The target is a LysR family transcriptional regulator from Eubacteriales.

Target sequence: MVKPMMTVDDVAEVLAYSKSHSYKIIERLNKELESKGYLTRPGMISRKYFYERTGLEMPPEEKGGTANEG

Starting nanobody (VHH), numbered sequentially along the chain: QVQLVESGGGLVQPGGSLRLSCAASGSISSSELVGWYRQAPGKQRELVAHIFRGGLTIYADSVKGRFTISRDNAKNTVYLQMNSLKPEDTAVYYCNERRRPSGSSSYRVSNAEESWGQGTQVTVSS

Predicted structure:
Amino acid sequence: MVKPMMTVDDVAEVLAYSKSHSYKIIERLNKELESKGYLTRPGMISRKYFYERTGLEMPPEEKGGTANEG
Amino acid sequence: QVQLVESGGGLVQPGGSLRLSCAASGSISSSELVGWYRQAPGKQRELVAHIFRGGLTIYADSVKGRFTISRDNAKNTVYLQMNSLKPEDTAVYYCNERRRPSGSSSYRVSNAEESWGQGTQVTVSS
């Protein structure tokens, strides 16, 4: 089952970043989501939002787990 | 792979500004991640700034609020605007880009194609 949220370790694995830089990405994205009225959780980021904002192509095995359908 | 050529480095006084440019030999619109790293003598190379294809930007804490990364896909160029420069910003600055290999359906760092420039020296000294 693909989780709708990514952890710091998930982001670090995708980008080959340090945990510190990965946390900063999550923090930045969560601040954007908060400005749009969403509740967020430190150290975790919506998988859908992560790929939307980075513009990276989500791997096919991850696409089946979206939590936010309009 | 693309070829990357940095320019705009030089000697500047503390508090000054420089704008670095990174010209690519090919289209950077397909580059998933483009950015700047720097390396001071005797130190490890460190991330300064990244800009993702989707527009997200990331900065090292030491430069946040002073440096701005941008990309101009029409000119195949990435910029780093450096304001309020400090002596600790003295380093060789490298442009870097990552992209997924031709034929891949997704970005994966384990097989991403990576290109580096030759570097441009920035020296902040009175």

All structures and binding effects described here are predicted by computation, and none has been measured.

What happens if we make F52N in the binder's CDR2?

Result: The change is predicted to be strongly deleterious. F52 rests against target L15, Y17 and T54, and with asparagine there the complex cannot be modelled reliably. A small polar amide probably cannot cover this largely nonpolar patch. The starting design remains the incumbent, the best so far and the parent of each new mutant.

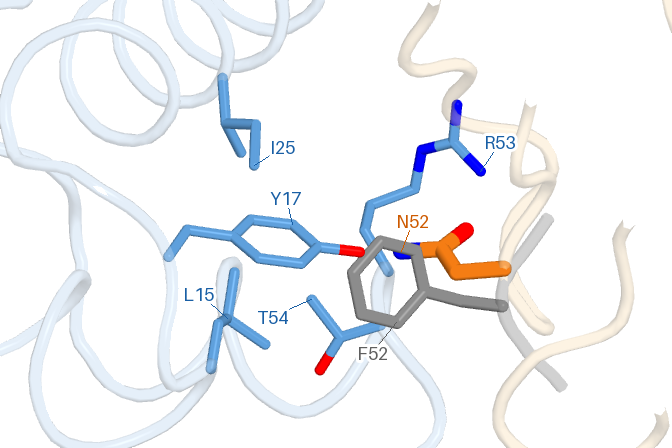
F52N near target L15, Y17 and T54, with the old side chain gray, the new one orange and target residues blue. Throughout, dashed lines are the polar contacts of just the one model drawn; a bond that most other predictions lack is treated as absent in the text.

How does Y107S, in CDR3, fare?

Result: It is predicted to be neutral, so the incumbent stays. Serine keeps the tyrosine's contact with target L56 and adds hydrogen bonds to the backbone of target E57, which may offset the loss of the ring.

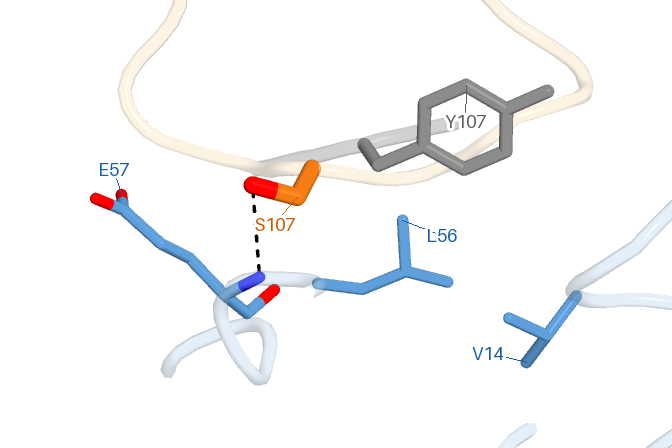
Y107S beside target V14, L56 and E57.

What if we replace arginines in CDR2 and CDR3 together, with R53S+R108Y?

Result: The pair is expected to help, and this mutant becomes the incumbent. S53 keeps the main-chain hydrogen bond to target T54, while its side chain bonds to the backbone of T54 where arginine reached target G55. Y108 trades a salt bridge with target E61 for contact with target E13 and V14. Elsewhere, binder R100 pairs with target E57 and binder Y107 settles against target E57 and M58, although contacts with target L29 and A16 lapse. CDR3 may be better seated, but neither change can take the credit alone.

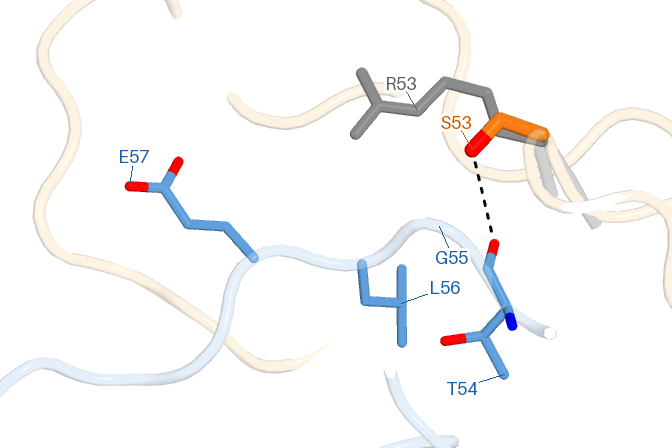
R53S with target T54, G55, L56 and E57.

What do you expect from S30G+Y107S, in CDR1 and CDR3?

Result: This mutant is expected to hurt. Position 30 has no lasting contact with the target before or after. Y107, however, now lies along target E57, M58, P59 and P60, and serine gives all that up. Binder R100 loses its salt bridge too. The once dispensable tyrosine may matter in its new setting, though glycine could also be loosening CDR1.

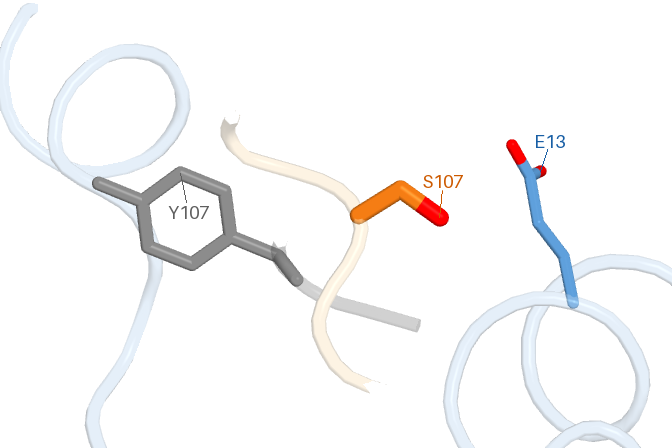
Y107S near target E13, with the old binder superimposed on the new pose.

How about E32D+L56F, shortening a CDR1 acid and enlarging a CDR2 side chain?

Result: The combination is predicted to be deleterious. In the incumbent, binder E32 touches target L56, while binder L56 leans on target R53 and shares a backbone hydrogen bond with it. The mutant has no dependable placement on the target. The ring may be too bulky or the aspartate too short, and we cannot separate the two.

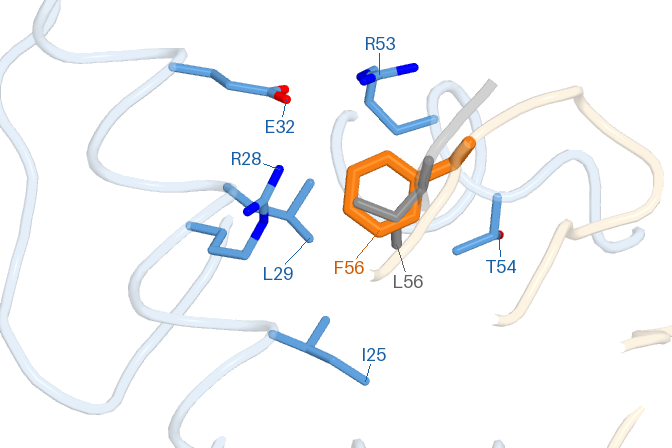
L56F among target I25, R28, L29 and R53.

What does G55S do in CDR2?

Result: It is expected to hurt. Either residue only grazes target R53, and binder L56 even regains contact with target L29, so the contacts do not explain the outcome. Perhaps this turn needs a backbone shape that glycine adopts more easily.

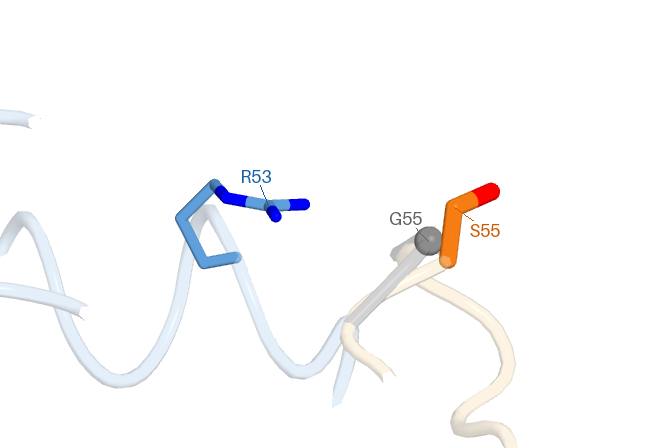
G55S next to target R53.

Where does Y107V, a small branched side chain in CDR3, leave us?

Result: Valine is predicted to be deleterious. Of the target stretch from E57 to P60, it reaches only P59, and binder S53 also loses its side-chain bond to target T54. This single change suggests that the broad ring now earns its place, as aromatic faces often do against proline and methionine.

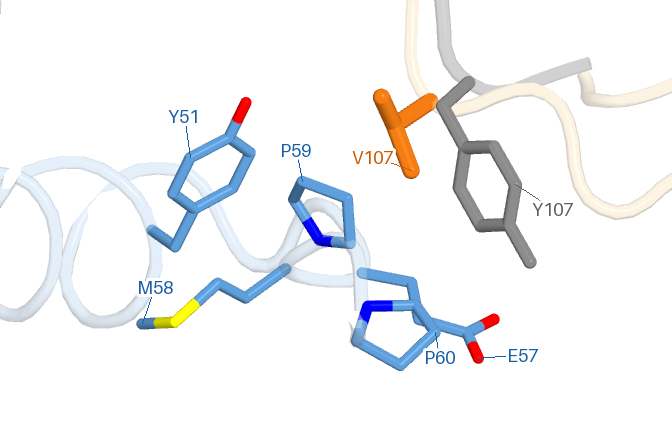
Y107V alongside target E57, M58, P59 and P60.

What follows from I58H, toward the end of CDR2?

Result: The change is predicted to be beneficial and joins the incumbent. Isoleucine touches only target I25. Histidine keeps that contact, extends to target Y17 and H21, and hydrogen-bonds to H21. Binder framework residue L47 also meets those two rings, while binder T57 loses a hydrogen bond to target R28. A flat ring with polar nitrogens seems to suit this partly aromatic, partly polar surface.

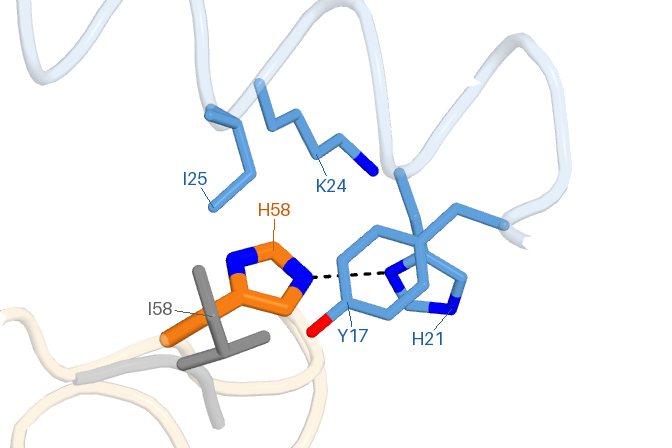
I58H with target Y17, H21, K24 and I25.

What if L56R puts a positive charge into CDR2?

Result: It is expected to hurt badly. Binder L56 nestles against target R28, L29 and R53, and no trustworthy complex emerges for the mutant. Leucine can use the hydrocarbon stems of the target's arginines, whereas another arginine would probably be repelled by their charged tips.

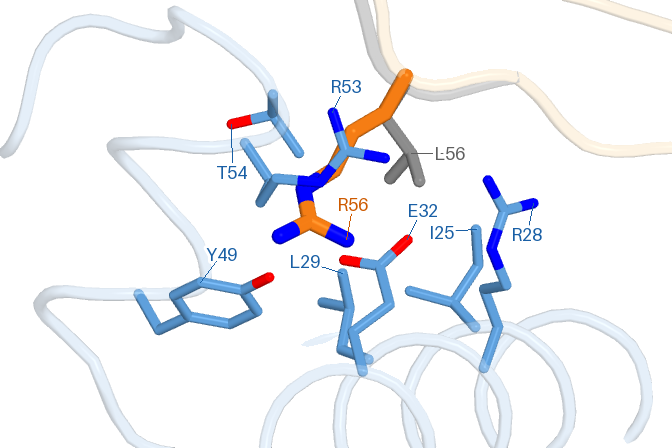
L56R superimposed on the earlier design's pose, near target R28, L29 and R53.

And what of S53Q+L56E, which gives CDR2 an amide and a negative charge?

Result: This pair is predicted to be strongly deleterious. Binder E56 does form salt bridges with target R28 and R53, but it also lies near the like charge of target E32. Q53 keeps the main-chain bond to target T54 while losing serine's bonds to the backbone of target T54 and G55. Those losses, the repulsion and the cost of stripping water from a charge may all contribute. New salt bridges do not guarantee a better design.

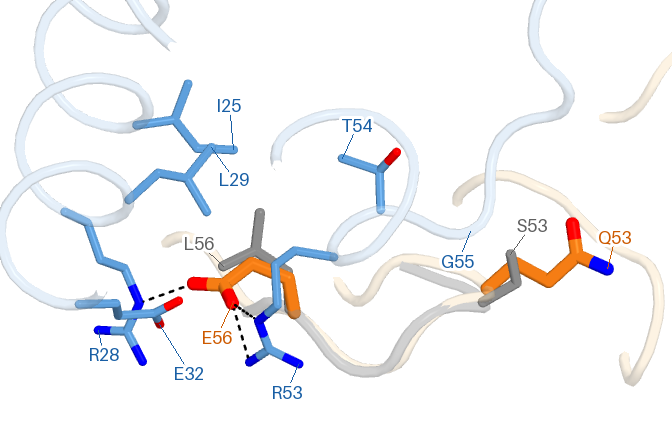
S53Q+L56E with target R28, E32, R53, T54 and G55.

How does the binder respond to F52P+S110T, in CDR2 and CDR3?

Result: The mutant is expected to hurt greatly. It cannot be placed on the target with any certainty. In the incumbent, F52 covers target L15, I25 and T54, whereas S110 merely brushes target A16. Proline is the likelier cause, since it removes the aromatic ring and constrains the backbone, but neither change is tested alone.

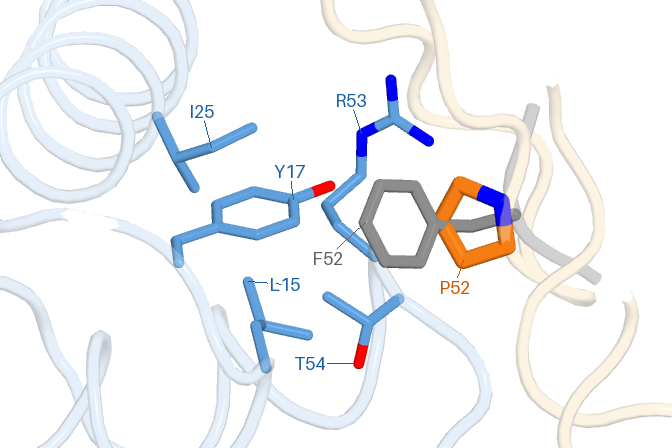
F52P facing target L15, Y17, I25 and T54.

What happens when H58N swaps a CDR2 ring for an amide?

Result: The swap is predicted to be deleterious. Asparagine still touches target Y17, H21 and I25, and even adds a hydrogen bond to Y17. Around it, though, binder L47 loses target Y17 and H21, and binder D61 no longer presses against target K24. Histidine's value may lie partly in supporting this wider fit.

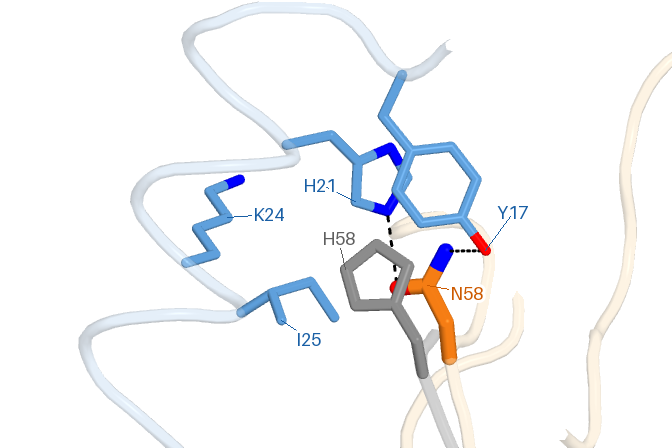
H58N beside target Y17, H21, K24 and I25.

What about a similar swap in CDR3, Y108N?

Result: This one is predicted to be neutral, and Y108 stays. Asparagine lets go of target E13 and binder Y107 loses target P59, but binder S106 and V109 pick up target P59 and A16, respectively. The earlier gain from R53S+R108Y therefore probably does not depend on this ring.

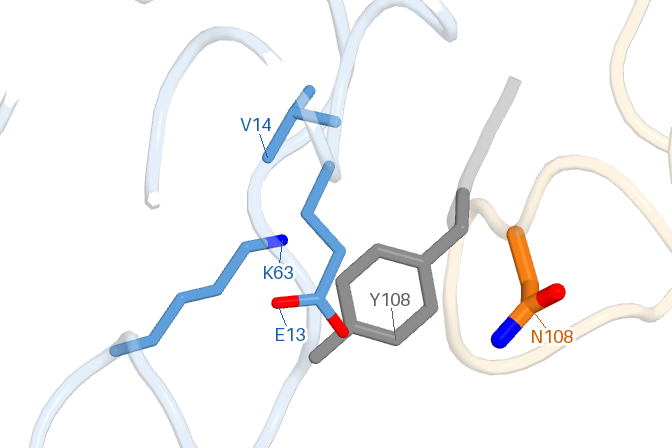
Y108N near target E13, V14 and K63.

How do two CDR2 changes, F52Y+G55Q, work out?

Result: Together they are expected to hurt severely. The incumbent has F52 against target L15, I25 and T54 and binder G55 skimming target R53, but the mutant yields no convincing bound arrangement. The added hydroxyl may be unwelcome, and losing glycine may strain the turn, which would agree with G55S.

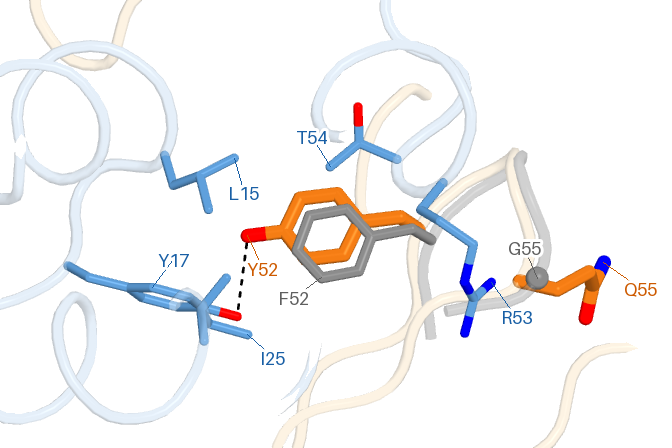
F52Y+G55Q with target L15, Y17, I25, R53 and T54.

What would you predict for H50F, at the start of CDR2?

Result: It is predicted to be highly deleterious. H50 both touches target Y17 and hydrogen-bonds to it. Phenylalanine keeps the contact and adds target I25, but cannot make the bond. Binder Y37 bonds to Y17 instead, while binder H58 loses Y17 and binder L56 loses its backbone bond to target R53. Histidine appears to hold the target tyrosine in a way that suits the surrounding interface.

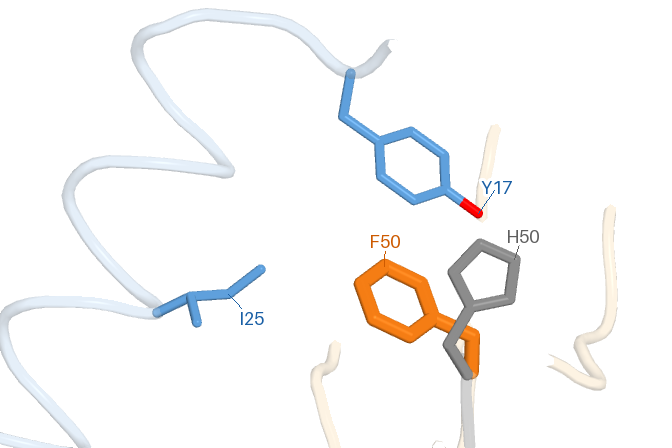
H50F against target Y17 and I25.

What comes of F52Y+R98Q, spanning CDR2 and CDR3?

Result: The pair is expected to hurt. Y52 hydrogen-bonds to target Y17 and reaches target L56, but both it and binder H58 lose target I25. Q98 gives up arginine's hydrogen bond to the backbone of target L15. Either change could be responsible, although both mutants carrying Y52 fall short of the incumbent.

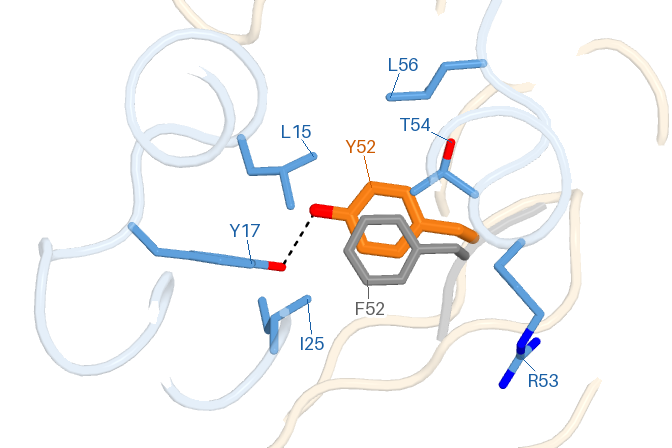
F52Y among target L15, Y17, I25, T54 and L56.

What if E32I makes a CDR1 position nonpolar?

Result: The change is expected to help, and the mutant becomes the incumbent. Both side chains touch target L56, but isoleucine plausibly makes a better neighbor for leucine than a charged carboxylate does. Binder Y107 also regains target M58, while binder R98 loses its bond to target L15 and binder L47 leaves target H21.

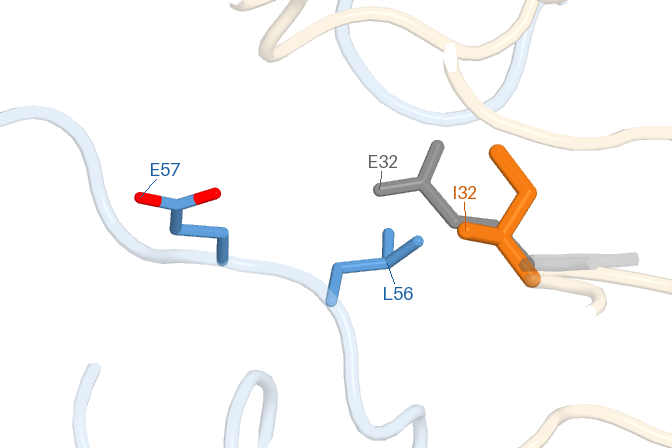
E32I next to target L56 and E57.

How does S110P, a proline in CDR3, turn out?

Result: Proline is predicted to be deleterious. It sits more firmly against target A16 than serine does, but binder Y108 loses target E13. A stiffer loop may cost more than the closer contact returns.

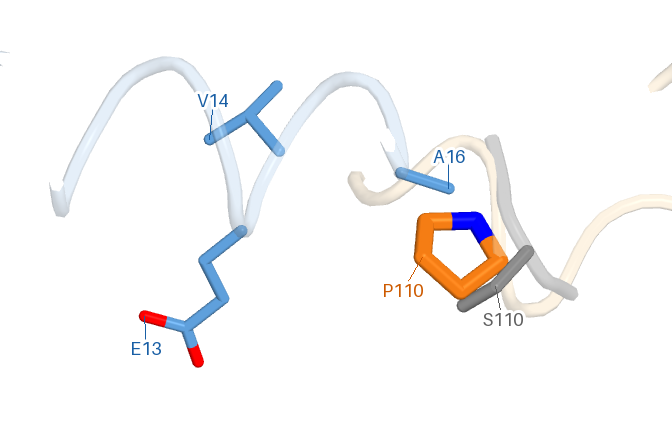
S110P with target E13, V14 and A16.

What does a larger CDR3 side chain do in A112L?

Result: It is predicted to be neutral and is not kept. Alanine has no persistent target contact, and leucine only just reaches target L56. Binder V109 gains contact with that same residue, while binder S53 loses its bond to target G55. This position seems too peripheral to matter much.

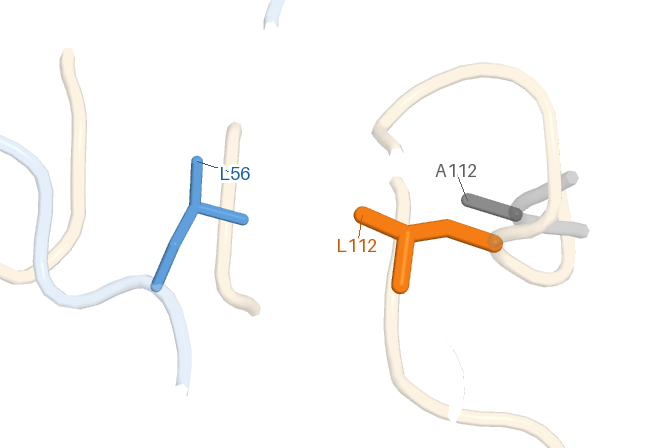
A112L near target L56.

The best design overall carries E32I+R53S+I58H+R108Y. It is predicted to bind far better than the start, and its interface is modelled with confidence.

Final sequence: QVQLVESGGGLVQPGGSLRLSCAASGSISSSILVGWYRQAPGKQRELVAHIFSGGLTHYADSVKGRFTISRDNAKNTVYLQMNSLKPEDTAVYYCNERRRPSGSSSYYVSNAEESWGQGTQVTVSS

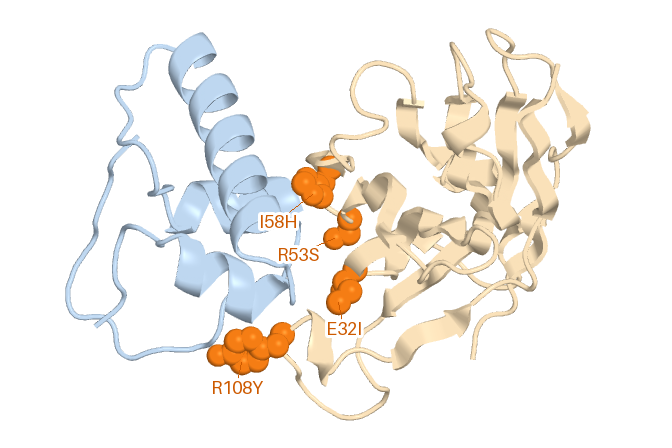
The whole final complex, with the target pale blue, the binder pale orange and side chains that differ from the start as orange spheres.

So what does this target want from a binder? The predictions favor an interface built around CDR2. They prefer phenylalanine at 52 against target L15 and T54, histidine at 50 bonding to target Y17, and histidine at 58 spanning target Y17, H21 and I25. At 56 they favor an uncharged leucine among target I25, R28, L29 and R53. Binder S53 and G54 hydrogen-bond to the target backbone around T54, with glycine preferred at binder position 55.

Around that core, the predictions favor a nonpolar residue at 32 facing target L56 and an aromatic ring at 107 along target E57 to P60. Binder V109 makes a backbone bond to target V14, and salt bridges join binder D61 to target K24 and binder R100 to target E57. Positions 108 and 112 appear more tolerant.

The modelled outcomes argue against removing the aromatic ring at 52, giving up the hydrogen bond at 50 or placing arginine at 56, and less strongly against proline at 110. Tyrosine at 52 and glutamate or phenylalanine at 56 also look unpromising, though each appears only alongside another change. Throughout, an added hydrogen bond or salt bridge seems worth little if it disturbs the fit around it.